User: The target is a bacterial sensory transduction regulator from Halobacteriales.

Target sequence: MANEDAELGHDMLSDEARERLRIIARTAVGDSLRSVTYFTRTDFEQVYLRSDLERDADLSSFIGAEWQSFQLTQDTYGASELGDYQYTIRAFENGYLLRVTTDREGVFITTDGLTMTDVESCASALEETLENWREGNLGEPEDE

Starting nanobody, numbered sequentially along the chain: EVQLVESGGGLVQAGGSLRLSCVASGITISSKRMAWYRQPPGNERDWVATIVGDRTKYADSVKGRFTVSRDNAKNTLYLQMNSLEPEDTATYYCWDFANEIWGQGTLVTVSS

Structure prediction before any mutation:
Amino acid sequence: MANEDAELGHDMLSDEARERLRIIARTAVGDSLRSVTYFTRTDFEQVYLRSDLERDADLSSFIGAEWQSFQLTQDTYGASELGDYQYTIRAFENGYLLRVTTDREGVFITTDGLTMTDVESCASALEETLENWREGNLGEPEDE
Amino acid sequence: EVQLVESGGGLVQAGGSLRLSCVASGITISSKRMAWYRQPPGNERDWVATIVGDRTKYADSVKGRFTVSRDNAKNTLYLQMNSLEPEDTATYYCWDFANEIWGQGTLVTVSS
């Protein structure tokens, strides 16, 4: 059966949660911010898109790729000496993507420019936000 | 309890200047990442400026006209607004990044 609910992502977050993600990203990277997208294994919501840009029609496909990349990274490096996963940066001709992912959900932002100081503060704040949401209603502790 | 209290808003004619203050209590703001946001009537909050340590960033719409600074001895963040335009009319908020706390806001109205 085809999934007629492909558009459910736009109502995943409360107004307060959307604003929190937007504020974290905008305070960190300013007008370089292009977009902010929250996602789970099955759905997504773009909570910010800079006014000079148009929503990418391939967004659901990009999110699928982000989950595959995260899973491959965990399968490959999960026991490595580098320690636990923290965040992913992707660099492209026209910008950057910063992604923070847990085993259930994630946020990625896209930017025109990105400094490591901005990455560290933004990623830390996003990770803390996702962890608080996880503790409130979602899951088991990581350490069983 | 952490609180941020903005002041200094008011009615000003286009081309005028205002200085907003954000007094912090319950935290020390020196070196911390702090921001100014504004909310025009009927619109969402929009980013104005960020200060962290000695570095500042500004929205393109306010560059050259607005300056963010802080006075560590008074635990106060400032926004100096020059060459004000009617489009600058908004409620202005300060934001503490680490604690994720807003002030109550101060209204700036710029008349033509």

Advisor: Every structure and every effect on binding described here is a computed prediction, not a measurement.

User: Would ordering F97I give me a better binder than I have now?

Advisor: No, the prediction is an equivalent binder. Phe97 in the binder's CDR3 rests against the target's Ile24, Thr27, Ser121 and Ala125. Isoleucine keeps all but Ser121, suggesting that this mostly nonpolar patch needs no aromatic ring. Binder Asp46 also loses its salt bridge to target Arg26. The starting design remains the baseline.

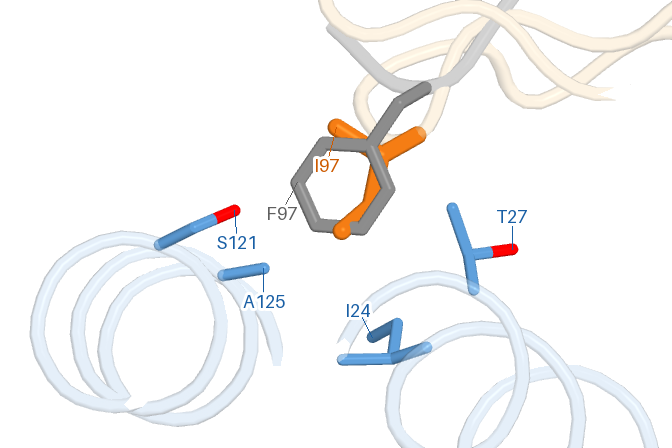
F97I beside target Ile24, Thr27, Ser121 and Ala125, with the old side chain gray, the new one orange and target residues blue. These views use one predicted model apiece and draw its polar contacts as dashes; the description keeps to bonds found in a majority of the models.

User: Does combining K57R and A59T make this a better binder?

Advisor: No, it is predicted to be no different. Both sit in CDR2. Arg57 reproduces the lysine's salt bridge to target Asp118 and hydrogen bond to the target's Ala28 backbone. Thr59 hydrogen-bonds to target Asp31, which alanine only brushed, but the binder's Asp46 bridge disappears. Neither edit is kept.

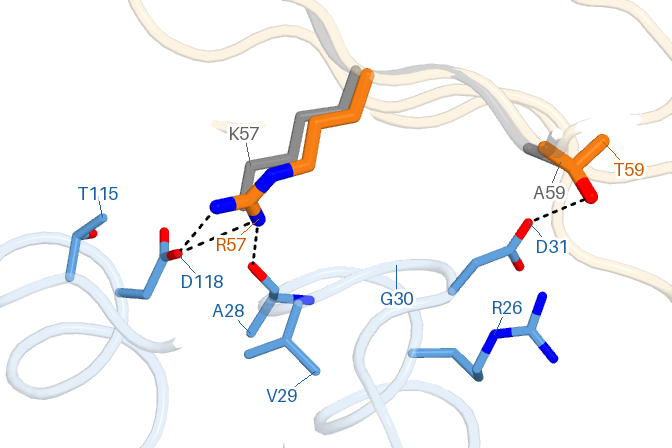
K57R and A59T with target residues including Ala28, Asp31 and Asp118.

User: Does the Y58D variant bind more tightly or more loosely than the baseline?

Advisor: More tightly, according to the prediction. Tyrosine and aspartate at this CDR2 position both merely graze target Asp31, so the contacts do not explain the gain. Y58D joins the baseline.

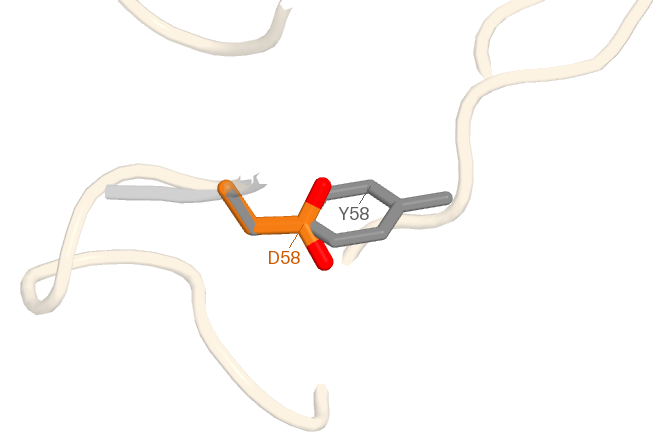
Y58D, with no target residue close enough to be drawn.

User: Would W95Y give me a better binder?

Advisor: No, a far worse one is predicted. Trp95 in CDR3 lies against target Ile23, and with tyrosine the binder has no reliable placement on the target. Presumably the smaller, hydroxyl-bearing ring cannot replace tryptophan's broad nonpolar face. Trp95 stays.

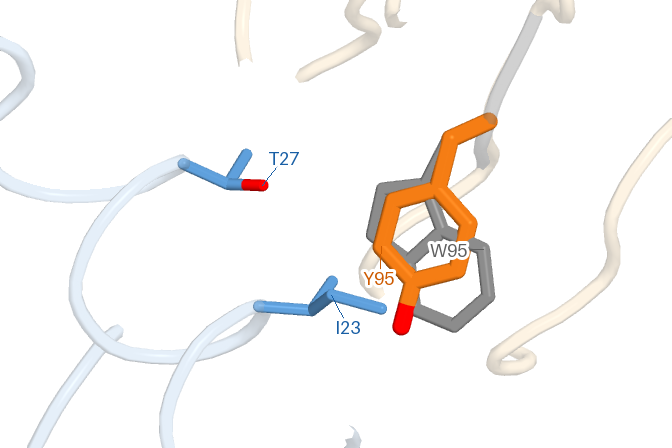
W95Y laid onto the baseline pose, beside target Ile23 and Thr27.

User: Does F97H improve the binder?

Advisor: No, it is expected to be much worse. The phenylalanine covers target Ile24, Thr27, Ser121 and Ala125, whereas the histidine variant yields no trustworthy complex. Since isoleucine was tolerated, hydrophobicity probably matters more here than having a ring. The edit is dropped.

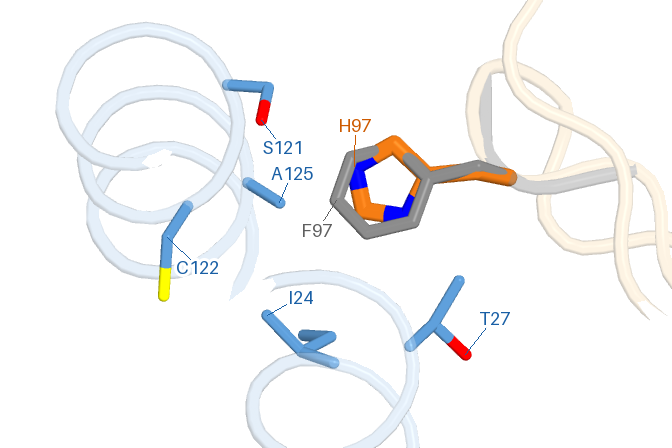
F97H laid onto the baseline pose, near target Ile24, Thr27, Ser121 and Ala125.

User: Is binding tighter or looser with R33P?

Advisor: Neither; predicted binding is about the same. Arg33 in CDR1 leans on target Thr27, forms a salt bridge with Asp118 and hydrogen-bonds to Ser121, while proline only skims Ser121. Binder Lys57 also loses its backbone bond to target Ala28, though binder Thr50 gains packing against target Thr27. Arg33 stays, but it appears less essential than its contacts imply.

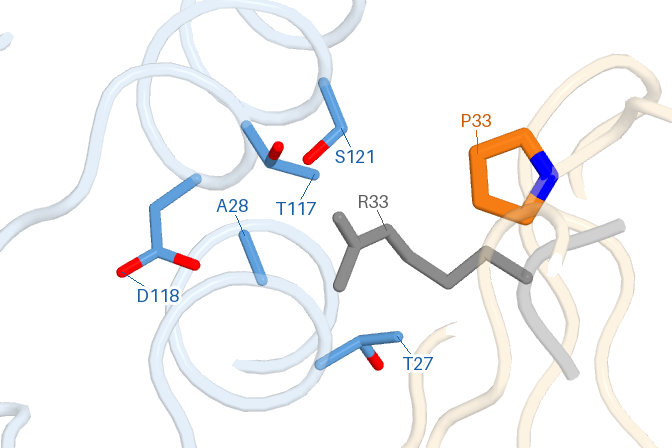
R33P with target residues including Thr27, Asp118 and Ser121.

User: Would ordering T50I get me a better binder?

Advisor: No, it is modelled as equivalent. This CDR2 position trades a hydrogen bond to the backbone of target Thr27 for nonpolar contact with the same residue. Binder Arg33 gains bonds to the target backbone at Thr27 and Ala28, and the backbone of binder Arg45 bonds to target Arg22, while Lys57 loses its Ala28 bond. The changes seem to balance, and the baseline stands.

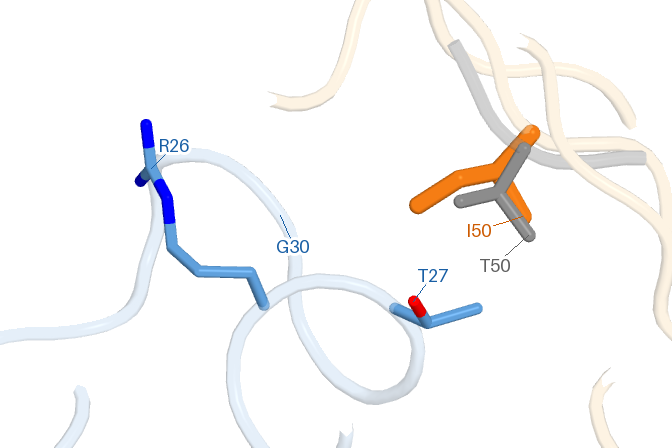
T50I beside target Arg26, Thr27 and Gly30.

User: Does R55K make it a better binder?

Advisor: No, the prediction shows no real difference. Arg55 in CDR2 hardly reaches target Thr117, and lysine makes no consistent contact. A swap that preserves charge at the rim probably has little to alter. It is not kept.

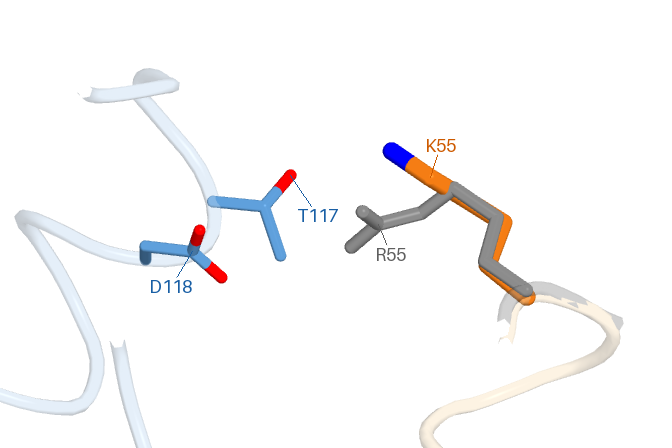
R55K near target Thr117 and Asp118.

User: Does a variant with A35D and T50L bind more tightly or more loosely?

Advisor: Far more loosely, by prediction. Ala35 in CDR1 lightly touches target Thr27, and binder Thr50 bonds to that residue's backbone. With both replaced, no dependable binding arrangement emerges. Burying a charge at 35 could be costly, but leucine may also fit badly, and this trial cannot separate them. Both are dropped.

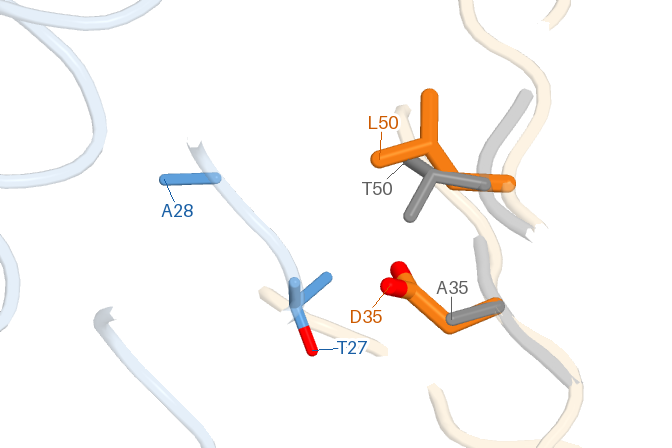
A35D and T50L laid onto the baseline pose, near target Thr27 and Ala28.

User: Would A35S alone give me a better binder?

Advisor: No, the computed result is far worse. Alanine's slight contact with target Thr27 gives way to a complex that cannot be modelled with confidence. Serine adds only a hydroxyl, so this spot may have little room or no partner for a polar group. Ala35 stays.

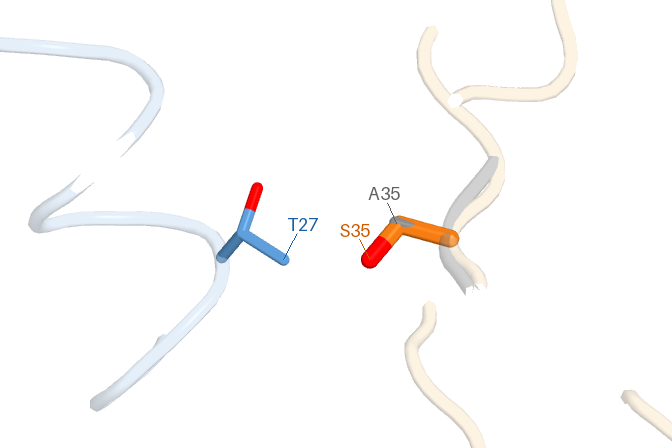
A35S laid onto the baseline pose, beside target Thr27.

User: Does A35G make the binder better?

Advisor: No, it is predicted to be worse, though less severely than with serine. Glycine loses the light touch on target Thr27, and binder Asp46 loses its bridge to target Arg26. Alanine's methyl may fill a small space or steady the binder's own strand. The baseline is unchanged.

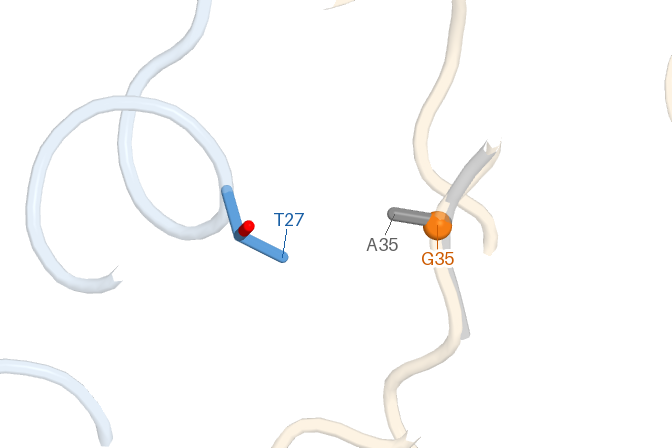
A35G beside target Thr27.

User: Does F97T tighten or loosen binding?

Advisor: It loosens predicted binding greatly. The phenylalanine's contacts with target Ile24, Thr27, Ser121 and Ala125 give way to no credible pose. Threonine branches like isoleucine but is smaller and polar, which supports the inference that this patch wants a sizeable hydrophobic group. The edit is discarded.

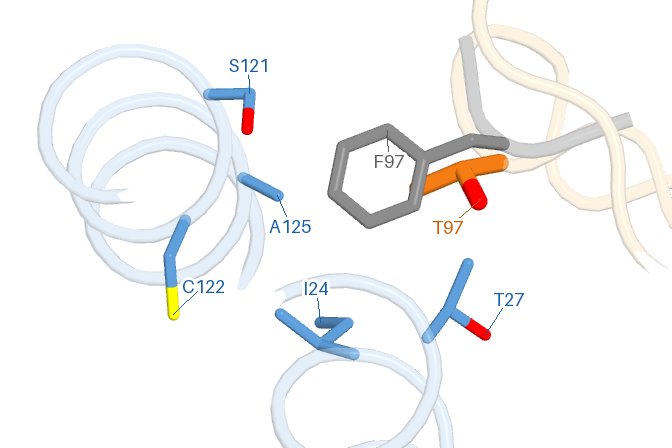
F97T laid onto the baseline pose, near target Ile24, Thr27, Ser121 and Ala125.

User: Would ordering K57R with D58E give me a better binder?

Advisor: No, an equivalent one is expected. Arginine again preserves the lysine's links to target Asp118 and the Ala28 backbone. Asp58 only grazed target Asp31, and glutamate has no lasting contact. Both swaps conserve charge, and neither is carried forward.

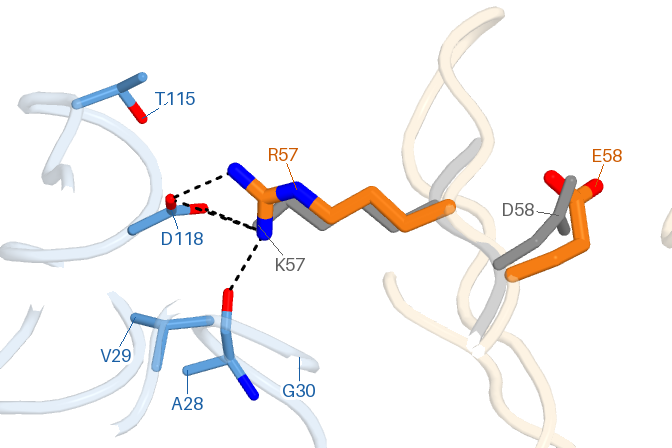
K57R and D58E with target residues including Ala28, Gly30 and Asp118.

User: Does E100Q make this a better binder?

Advisor: Yes, it does in the prediction. Glu100 in CDR3 forms a salt bridge with target Arg20. Glutamine hydrogen-bonds to that arginine instead, and also nestles against it and target Ile24. A neutral amide may sit more easily beside a nonpolar residue, being cheaper to strip of water than a carboxylate. E100Q enters the baseline.

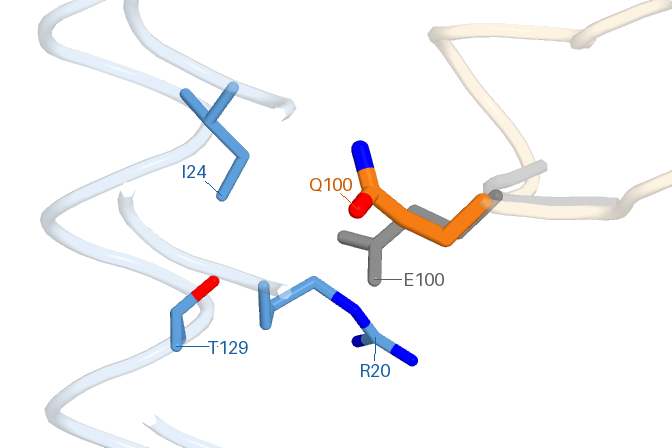
E100Q with target Arg20, Ile24 and Thr129.

User: With K57N and F97I together, is binding tighter or looser?

Advisor: Tighter than the baseline, as modelled. Asn57 gives up the lysine's links to target Asp118 and Ala28 and just brushes Val29 and Gly30. Ile97 keeps all four of the phenylalanine's partners. Binder Arg33 gains bonds to the target backbone at Ala28 and Thr117 and packs against Ser121, while binder Gln100 loses contact with target Ile24.

Removing the lysine may let Arg33 settle in. However, K57N is never tried alone, and F97I was neutral in an earlier background, so the credit belongs to the pair. Both are kept.

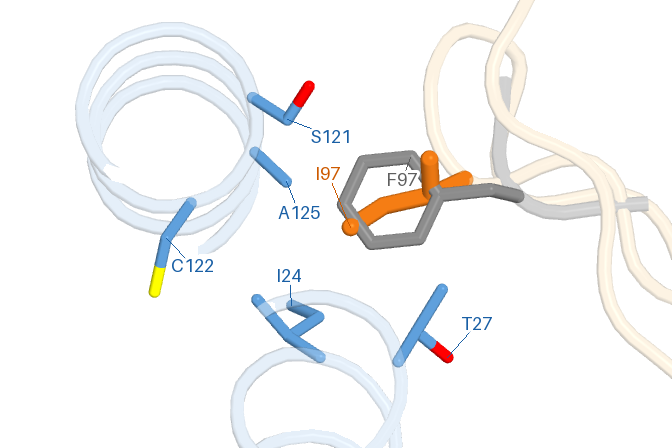
The F97I edit of this pair, near target Ile24, Thr27, Ser121 and Ala125.

User: Would A98K give me a better binder?

Advisor: No, the prediction rates it about equal. Alanine and lysine at this CDR3 position both make only marginal contact with target Glu128, and no salt bridge forms despite the opposite charges. Ala98 stays.

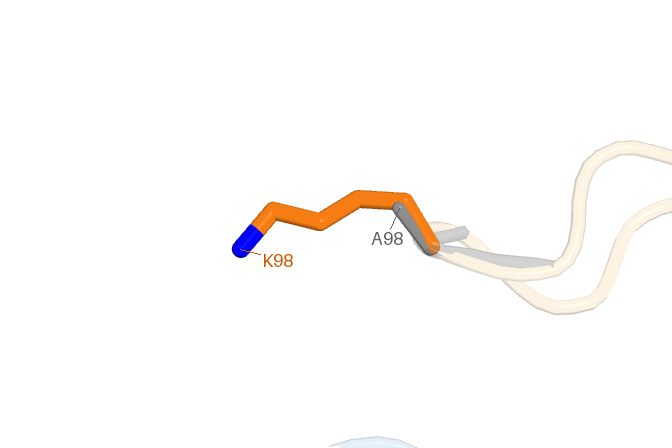
A98K, with no target residue close enough to be drawn.

User: Does pairing A35Y with I97V improve the binder?

Advisor: No, it is predicted to be far worse. Binder Ala35 just touches target Thr27, and Ile97 covers target Ile24, Thr27, Ser121 and Ala125; the variant has no convincing placement. Tyrosine could crowd a position where even serine was poorly tolerated, and valine could underfill its patch, but their effects cannot be separated. Neither is kept.

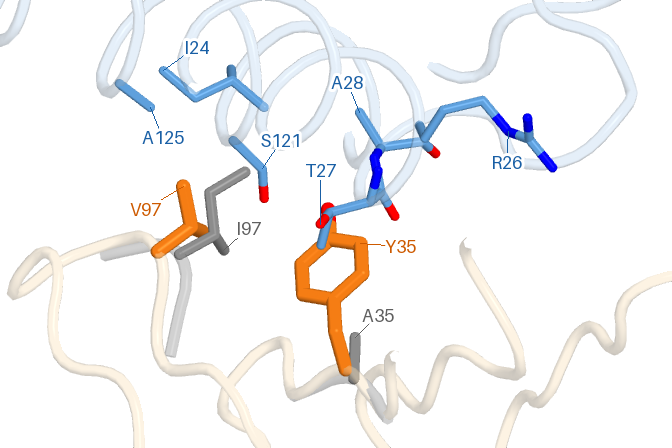
A35Y and I97V laid onto the baseline pose, near target residues including Ile24, Thr27 and Ala125.

User: Which design is best overall, and what does this target want from a binder?

Advisor: The best carries K57N, Y58D, F97I and E100Q. It has a confidently modelled interface and is predicted to bind far better than the starting design.

Final sequence: EVQLVESGGGLVQAGGSLRLSCVASGITISSKRMAWYRQPPGNERDWVATIVGDRTNDADSVKGRFTVSRDNAKNTLYLQMNSLEPEDTATYYCWDIANQIWGQGTLVTVSS

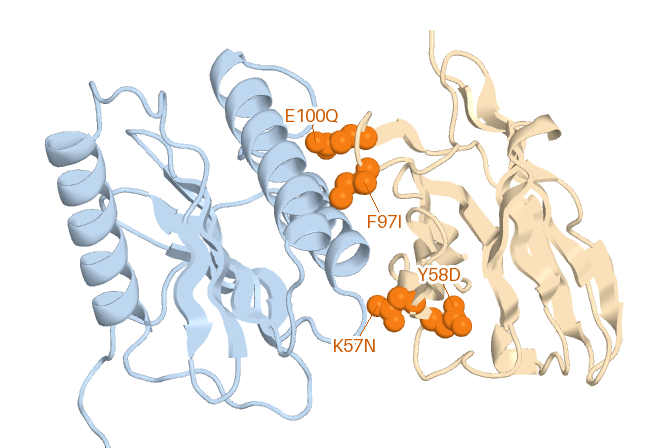
The whole final complex, with the target pale blue, the binder pale orange and side chains that differ from the start as orange spheres.

The predictions favor hydrophobic cover for the target helix carrying Ile23, Ile24 and Thr27, and for neighboring Ala125. On the binder, that means tryptophan at 95, isoleucine or phenylalanine at 97, and a small, nonpolar alanine at 35. The binder's framework contributes too, although these residues are never varied: Tyr37 and Trp102 meet target Ile23, Tyr37 hydrogen-bonds to Thr27, and Trp47 lies over Arg26, Gly30 and Asp31.

Around this core, the predictions favor neutral glutamine at binder position 100, which in the final model hydrogen-bonds to target Arg20, Thr129 and the Ala125 backbone. They also favor Asn57 paired with Ile97, and Asp58 over tyrosine for reasons the contacts leave open. Binder Arg33 engages target Asp118 and Ser121, though it was replaceable in an earlier baseline, and positions 50, 55 and 98 each tolerate the single swap tried.

The predictions argue against tyrosine at 95, polar residues at 97, and serine or glycine at 35. They also give little reason to protect every salt bridge, since two of the gains come as one is given up.